The target is a bacterial thioredoxin-dependent peroxiredoxin.

Target sequence: MSRLNYGQLFPALDFPAVGGGTISLPGDLAGSYGVILIYRGSWCPYCNAQLAAFSRALDSLSELNVKVVALSVDDEDTSAALVAKRKLRFPVGHNADADKVAIATGAYVNDDPHYLQSTGFILAPDGTVCLAVYSSGAIGRLVPDDVVGFIRYLTDASGDAISNTEQPHVTRPDGRGTAEQPR

Starting binder sequence: QLLHFGNSPEDRRRNDRFFRAALRFIFEDFRSGDMSQKRFDHLLEETRVLLAGLGFSNVFDEELEAFLQ

Predicted complex (target, then binder):
């Protein structure tokens, strides 16, 4: 299994969505920064806390041109119950094939019961990976404040590099390209 | 890794709220009948151990005490 690194195109993956239709990644997120939240299951209280926090932050994230999707191995009814109970306001994929997702993304898998460990990605608008967070257990995951901080970091650094101001030219060494204007 | 749990006072407050939210969801689901006693006992012990290891035993103790009232 290969971990996804900065600059790699996110693999093409499709998932049935709660409420009908299909989530097609990375295409559905194109033109925006994308947050992809792979979660362990509705039974996981840490995943519940994470997803609820992202739902509460969604207006702020949208102001930064960020879209959120989440997915798990949970079946449709289980996933729909989670969406309703936690008032999730972003697309939620269900019935993900844990082994296929693990092969494509490097996400950790628990064998019995069979589920994906928490894994988070931030994608650039072109679908390339800006950040990946892999957990091998219950703790350690992407949260909304990390996304906001990271996006602002990217846009601030790109603004500095693009600006031809009277200030001394100081460029950040990480090779970041042009980002959208700060919001 | 800049996006993992930090040690600043702000990071600690953020993590405190996150863990309290997780515990409250465990208690809510158990009280509502959405979670079996066996599942509840497992999640509660797992969370106690994890929070103790991360230095958040006060969060666990306070939320459990509030639930038992």
């Amino acid at each position: 299994m290969s971990r996804l690194n900065y600059g790699q195109l996110f693999p093409a993956l499709d998932f049935p969505a709660v409420g009908g239709g299909t989530i097609s990644l990375p295409g559905d997120l194109a033109g925006s920064y994308g947050v992809i939240l792979i979660y362990r299951g509705s039974w996981c209280p840490y995943c519940n806390a994470q997803l609820a926090a992202f739902s509460r932050a969604l207006d702020s994230l949208s102001e930064l041109n960020v879209k959120v999707v989440a997915l798990s191995v949970d079946d449709e009814d289980t996933s729909a119950a989670l969406v309703a109970k936690r008032k999730l306001r972003f697309p939620v994929g269900h019935n993900a094939d844990a082994d296929k997702v693990a092969i494509a993304t490097g996400a950790y898998v628990n064998d019995d019961p069979h589920y994906l460990q928490s894994t988070g990605f931030i994608l650039a608008p072109d679908g390339t990976v800006c950040l990946a967070v892999y957990s091998s257990g219950a703790i350690g995951r992407l949260v909304p404040d990390d996304v906001v901080g990271f996006i602002r970091y990217l846009t601030d650094a790109s603004g500095d590099a693009i600006s031809n101001t009277e200030q001394p030219h100081v460029t950040r060494p990480d090779g970041r390209g042009t980002a959208e204007q700060p919001r | 890794q800049l996006l993992h749990f930090g040690n600043s006072p702000e990071d600690r407050r953020r993590n405190d709220r996150f863990f309290r939210a997780a515990l409250r969801f465990i208690f809510e689901d158990f009280r509502s009948g959405d979670m079996s006693q066996k599942r509840f006992d497992h999640l509660l012990e797992e969370t106690r151990v994890l929070l103790a290891g991360l230095g958040f035993s006060n969060v666990f103790d306070e939320e459990l005490e509030a639930f038992l009232q």

None of these binders was made or tested, and every structure and binding outcome is a computed prediction.

The first trial made the substitution T47H in the binder's second helix, where Thr47 lay against the target's Tyr46 and formed a hydrogen bond to it. With T47H, the binder was predicted to hold the target less firmly, and the starting design remained the running best. The variant could not be placed on the target reliably, so there were no new contacts to explain the loss. Histidine can form hydrogen bonds as threonine does, but its larger ring may have been hard to accommodate in this arrangement of the two proteins.

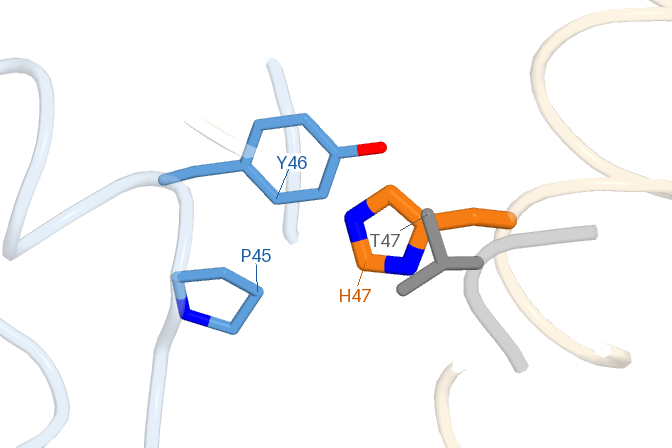
T47H is shown near the target's Pro45 and Tyr46, with the old side chain in gray, the new one in orange and target residues in blue. Dashes in these pictures mark polar contacts in a single prediction; the text goes by what most predictions agree on, which may be fewer bonds.

The next trial made D29E in the binder's first helix. Asp29 formed salt bridges with the target's Lys85 and Arg86. Carrying D29E, the binder was improved in predicted binding and became the running best. Glu29 paired only with Lys85, and the binder shifted on the target. The binder's Leu2 came to rest on the target's Ala49, Ala53 and Val143, while the binder's Phe18 left Ala49, Gln50 and Arg141. Glutamate carries the same charge as aspartate on a side chain longer by one carbon. That reach may have let the binder settle differently while keeping its link to Lys85, so the gain probably belonged to the whole rearrangement.

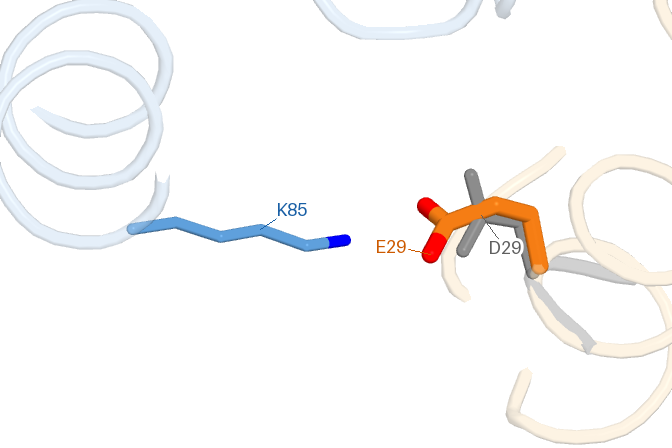
D29E is shown with the target's Lys85, with the old binder laid onto the new pose.

L43Q came next, in the binder's second helix, where Leu43 rested against the target's Trp43 and Pro45. Carrying L43Q, the modelled complex appeared far less stable than the running best, and the substitution was dropped. No dependable binding position emerged. Tryptophan and proline rings offer broad nonpolar surfaces that suit leucine. Glutamine is of similar size, but its amide needs hydrogen-bond partners, and burying it against these rings was probably costly.

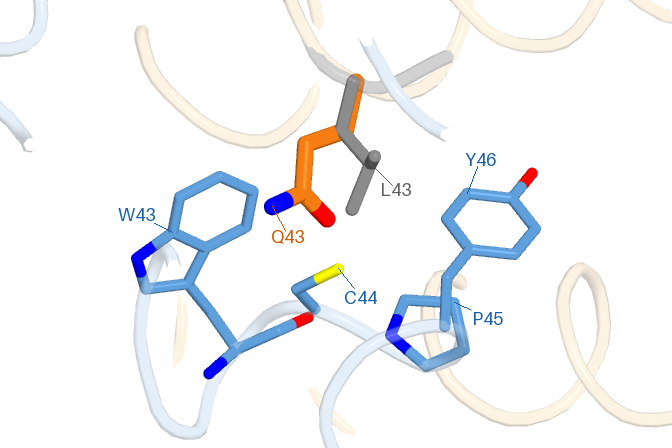
L43Q is shown near the target's Trp43, Cys44, Pro45 and Tyr46, with the variant laid onto the earlier design's pose.

In the first helix, the binder's Phe25 contacted the target's Trp43, Pro45 and Asn48. The following trial changed it by F25K. What followed for predicted binding was severe impairment, and the running best stood. This variant also lacked a trustworthy placement on the target. Lysine replaced a flat, rigid ring with a flexible, charged chain, which likely fitted the surface poorly. Its positive charge may also have been unwelcome near the target's Lys85 and Arg86.

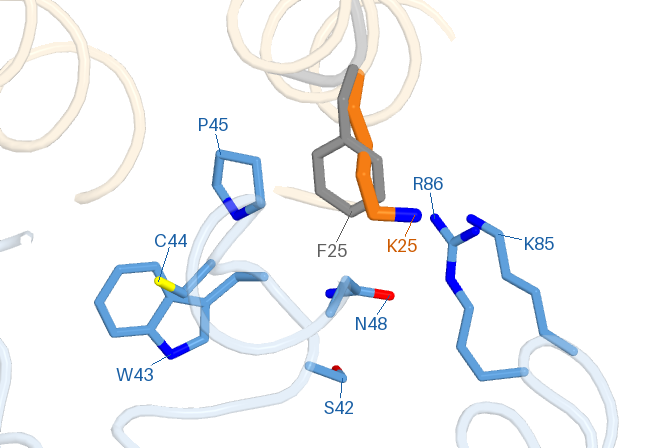
F25K is shown near the target's Trp43, Pro45, Asn48, Lys85 and Arg86, with the variant laid onto the earlier design's pose.

T47H was then tried on the binder that carried Glu29. Here the binder's Thr47 still formed a hydrogen bond to the target's Tyr46 but no longer lay closely against it. By prediction, T47H was likely an improvement, and it joined the running best. His47 kept the hydrogen bond and also pressed against the tyrosine, although the binder's Leu2 lost touch with the target's Ala53. The same substitution had hurt the starting design, and the only difference in sequence was D29E. The shift in pose may have opened room that the histidine ring could fill. The value of a substitution evidently depended on the rest of the binder.

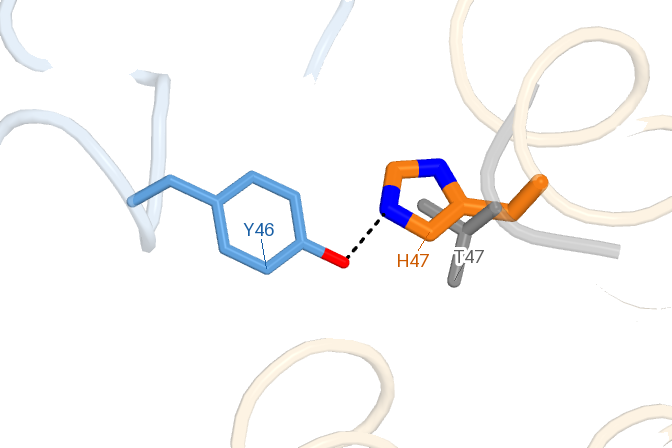
T47H is shown with the target's Tyr46.

The next substitution was R39M, in the binder's second helix. Arg39 lay along the target's Trp43 and Pro113 without forming a salt bridge. With R39M, the binder was predicted to hold the target more firmly, and this variant became the running best. Met39 retained those contacts and reached the target's Tyr115, while the binder's Met35 settled onto Trp43. Arginine had probably served mainly as a long chain to lay against these rings. Methionine offered a similarly flexible chain without a charge that needed water or a partner.

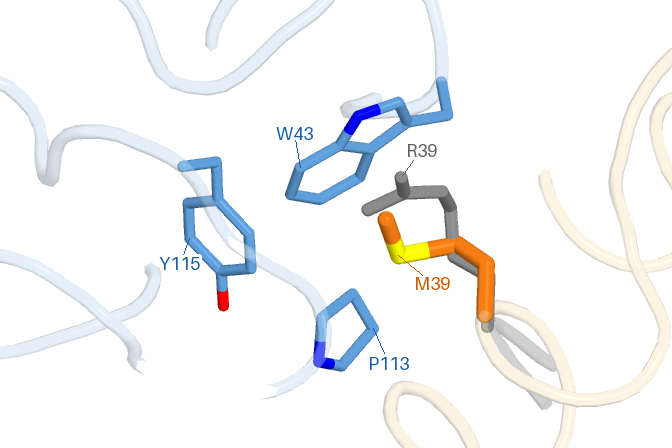
R39M is shown with the target's Trp43, Pro113 and Tyr115.

H4Y altered the loop at the binder's N terminus, where His4 had no lasting contact with the target. Carrying H4Y, the binder was essentially unchanged in predicted binding, and the substitution was not kept. Tyr4 found no lasting contact either. A larger aromatic ring presumably had little to offer without a surface to rest on.

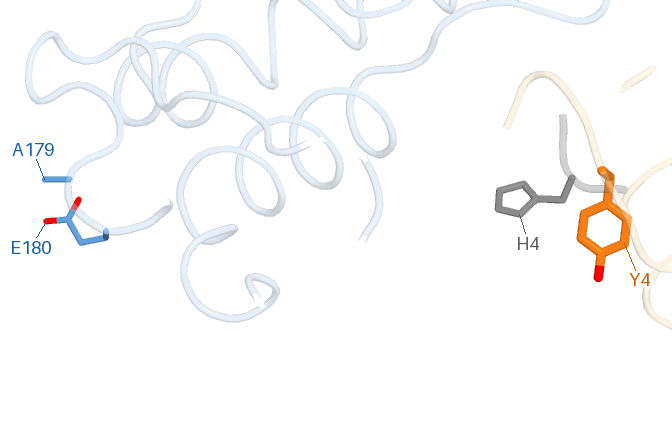
H4Y is shown with the target's Ala179 and Glu180.

The following trial made F18L in the binder's first helix, where Phe18 touched the target's Tyr46. Carrying F18L, the modelled complex appeared about as stable as the running best, which therefore kept Phe18. Leu18 made no persistent contact with the target, while the binder's Leu2 gained one with the target's Gln50. Either the contact between the aromatic rings contributed little, or the adjustment at Leu2 made up for it. A contact seen in a structure is not necessarily one on which binding depends.

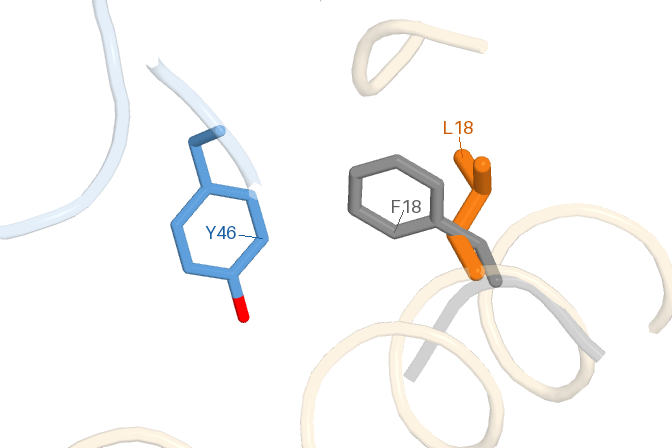
F18L is shown with the target's Tyr46.

The binder was next changed by F25W and I26R together, both in the first helix. Phe25 contacted the target's Trp43, Pro45 and Asn48, and Ile26 sat against Pro45. The predicted consequence for binding was a large impairment, and neither substitution was carried forward. Trp25 stayed on Pro45 and Asn48 but lost Trp43. Arg26 lay against Trp43 and Pro45 and formed a hydrogen bond to the backbone of Trp43. Elsewhere, the binder's Ala22 left the target's Tyr46, its Met35 left Trp43, and its Glu29 lost the salt bridge to Lys85. The bulkier side chains may have pushed the helix out of place, at a cost the new hydrogen bond could not repay. The loss could not be assigned to either substitution alone.

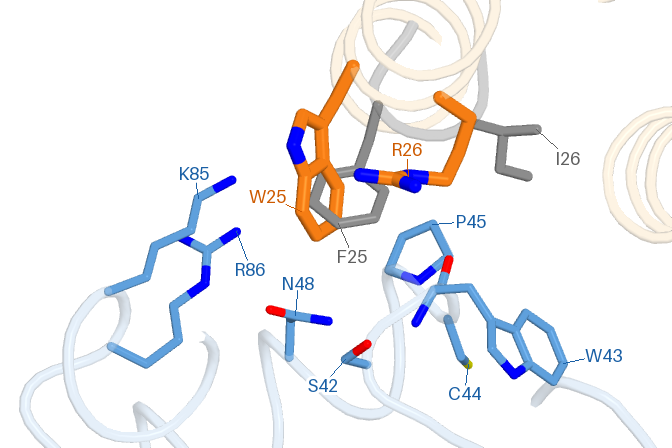
F25W and I26R are shown with the target's Trp43, Pro45, Asn48, Lys85 and Arg86.

H47L returned to the binder's second helix, where His47 both leaned on the target's Tyr46 and formed a hydrogen bond to it. By prediction, H47L was likely a major setback, so histidine stayed. Leu47 only grazed the tyrosine. Threonine and histidine had each supplied a hydrogen bond, which leucine's side chain cannot do. This position therefore seemed to need a polar group as well as a suitable shape.

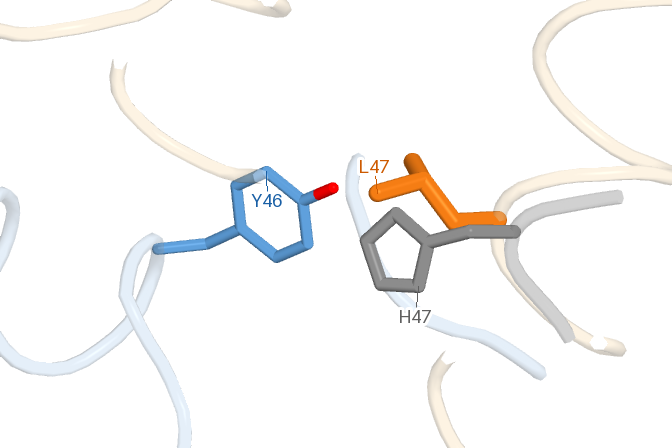
H47L is shown with the target's Tyr46.

Another paired trial combined H4Y, in the binder's N-terminal loop, with N15L, in its first helix. Neither His4 nor Asn15 was in regular contact with the target. With H4Y and N15L, the binder was predicted to hold the target more firmly, and both entered the running best. Tyr4 just brushed the target's Asp145, Leu15 made no lasting contact, and the binder's Leu2 regained the target's Ala53. These small changes did little to explain the gain. H4Y alone had been neutral on the same background, which pointed to N15L or to the combination, but N15L was not tried alone. Leucine favors a helix more than asparagine does, so a steadier binder fold was one possible reason.

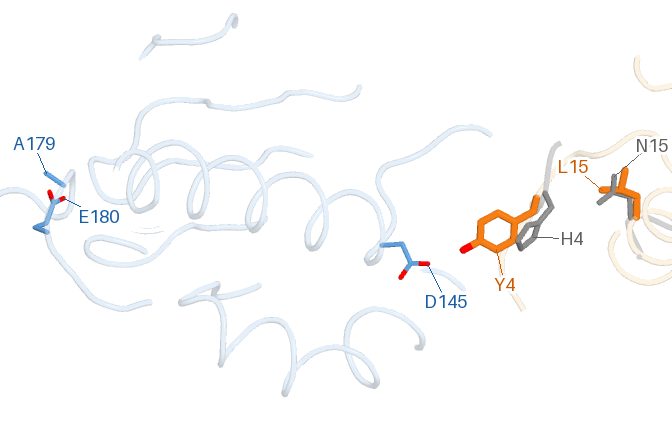
H4Y and N15L are shown with the target's Asp145, Ala179 and Glu180.

The next trial made L50S in the binder's second helix, where Leu50 rested on the target's Ile139. Carrying L50S, the binder was impaired in predicted binding relative to the running best, and leucine was retained. Ser50 no longer kept contact with the target, although the binder's Phe19 now touched Ile139. Serine was probably too short and polar to cover this hydrophobic loop residue, and Phe19 apparently did not make up the difference.

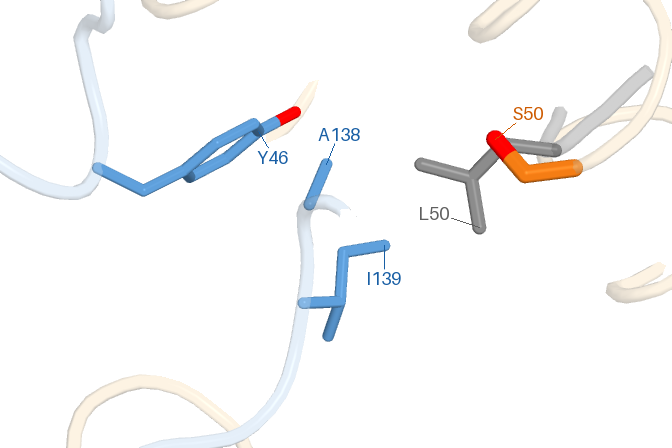
L50S is shown with the target's Tyr46, Ala138 and Ile139.

L51N changed the neighboring binder residue, Leu51, which had no sustained contact with the target. Carrying L51N, the modelled complex appeared less stable than the running best, and the variant was set aside. Asn51 also stayed clear of the target, but the binder's distant Leu2 lost the target's Ala49 and Ala53. The effect was presumably indirect. Leu51 may have supported the binder's own fold, a role for which the polar, helix-weakening asparagine is poorly suited.

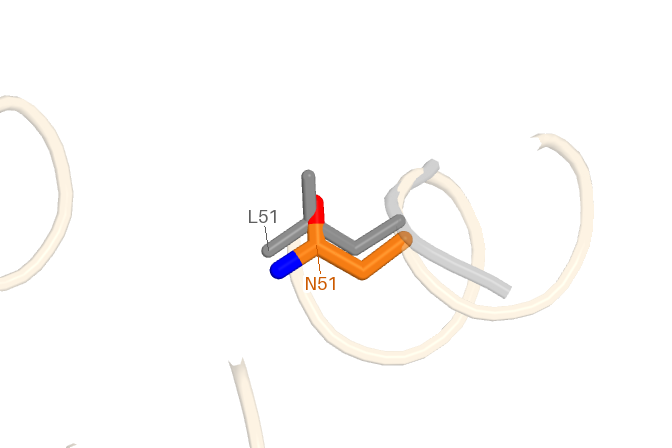
L51N is shown with no target residue close enough to be drawn.

E46D followed, also in the binder's second helix. Glu46 formed a salt bridge with the target's Arg40 and lay against Ala138. What followed from E46D for predicted binding was a steep impairment, and the running best was unchanged. Asp46 lost both interactions and made only glancing contact with the target's Tyr115. The charge was preserved, but the shorter side chain apparently could not carry it as far as Arg40.

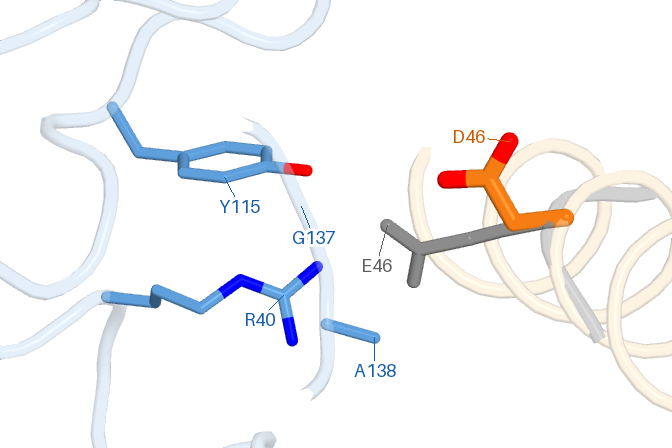
E46D is shown with the target's Arg40, Tyr115, Gly137 and Ala138.

E46M replaced the same binder glutamate, the partner of the target's Arg40 and Ala138, with an uncharged side chain of similar length. By prediction, E46M was likely a large setback, and Glu46 remained. Met46 touched both Arg40 and Ala138 but could form no salt bridge, and the binder's Leu2 came away from the target's Ala49, Ala53 and Val143. Aspartate had offered the charge without the reach, and methionine the reach without the charge. Together they suggested that this position needed both.

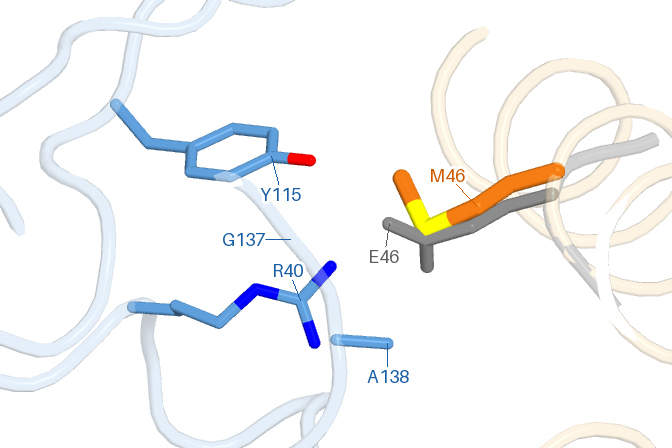
E46M is shown with the target's Arg40, Tyr115, Gly137 and Ala138.

The best design overall carried H4Y, N15L, D29E, R39M and T47H. It was predicted to bind far better than the starting design, and its interface was modelled with confidence.

Final binder sequence: QLLYFGNSPEDRRRLDRFFRAALRFIFEEFRSGDMSQKMFDHLLEEHRVLLAGLGFSNVFDEELEAFLQ

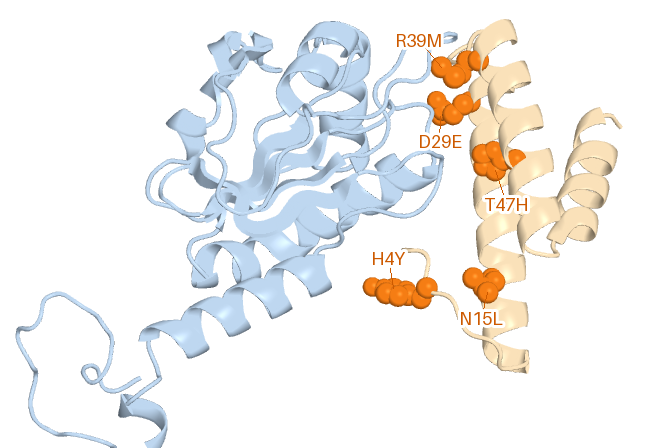
The whole final complex is shown with the target in pale blue, the binder in pale orange and the side chains that differ from the start as orange spheres.

Taken together, the predictions favored a binder that covered the target's Trp43 and Pro45 with well-fitted nonpolar side chains, supplied by Phe25, Ile26, Met35, Met39 and Leu43. Methionine was preferred to arginine at binder position 39, where it also met the target's Pro113 and Tyr115. The target's Ile139 called for hydrophobic cover from the binder's Leu50, joined by Leu3 and Phe5. The binder's Leu2 lay on the target's Ala49, Ala53 and Val143, though it was never varied.

Around these surfaces, the predictions favored polar groups with the right reach: glutamate at binder position 46 for the target's Arg40, glutamate at 29 for Lys85 and, once Glu29 was present, histidine at 47 for Tyr46. The binder's Lys38 also paired with the target's Asp112, and its His42 formed a hydrogen bond to Tyr115, but neither was put to a trial. Binder position 18 tolerated a smaller hydrophobic residue.

The predictions disfavored lysine at binder position 25, polar replacements for the leucines at 43, 50 and 51, and enlarging positions 25 and 26 together to tryptophan and arginine. They also weighed heavily against giving up the hydrogen bond at position 47, or either the length or the charge of Glu46.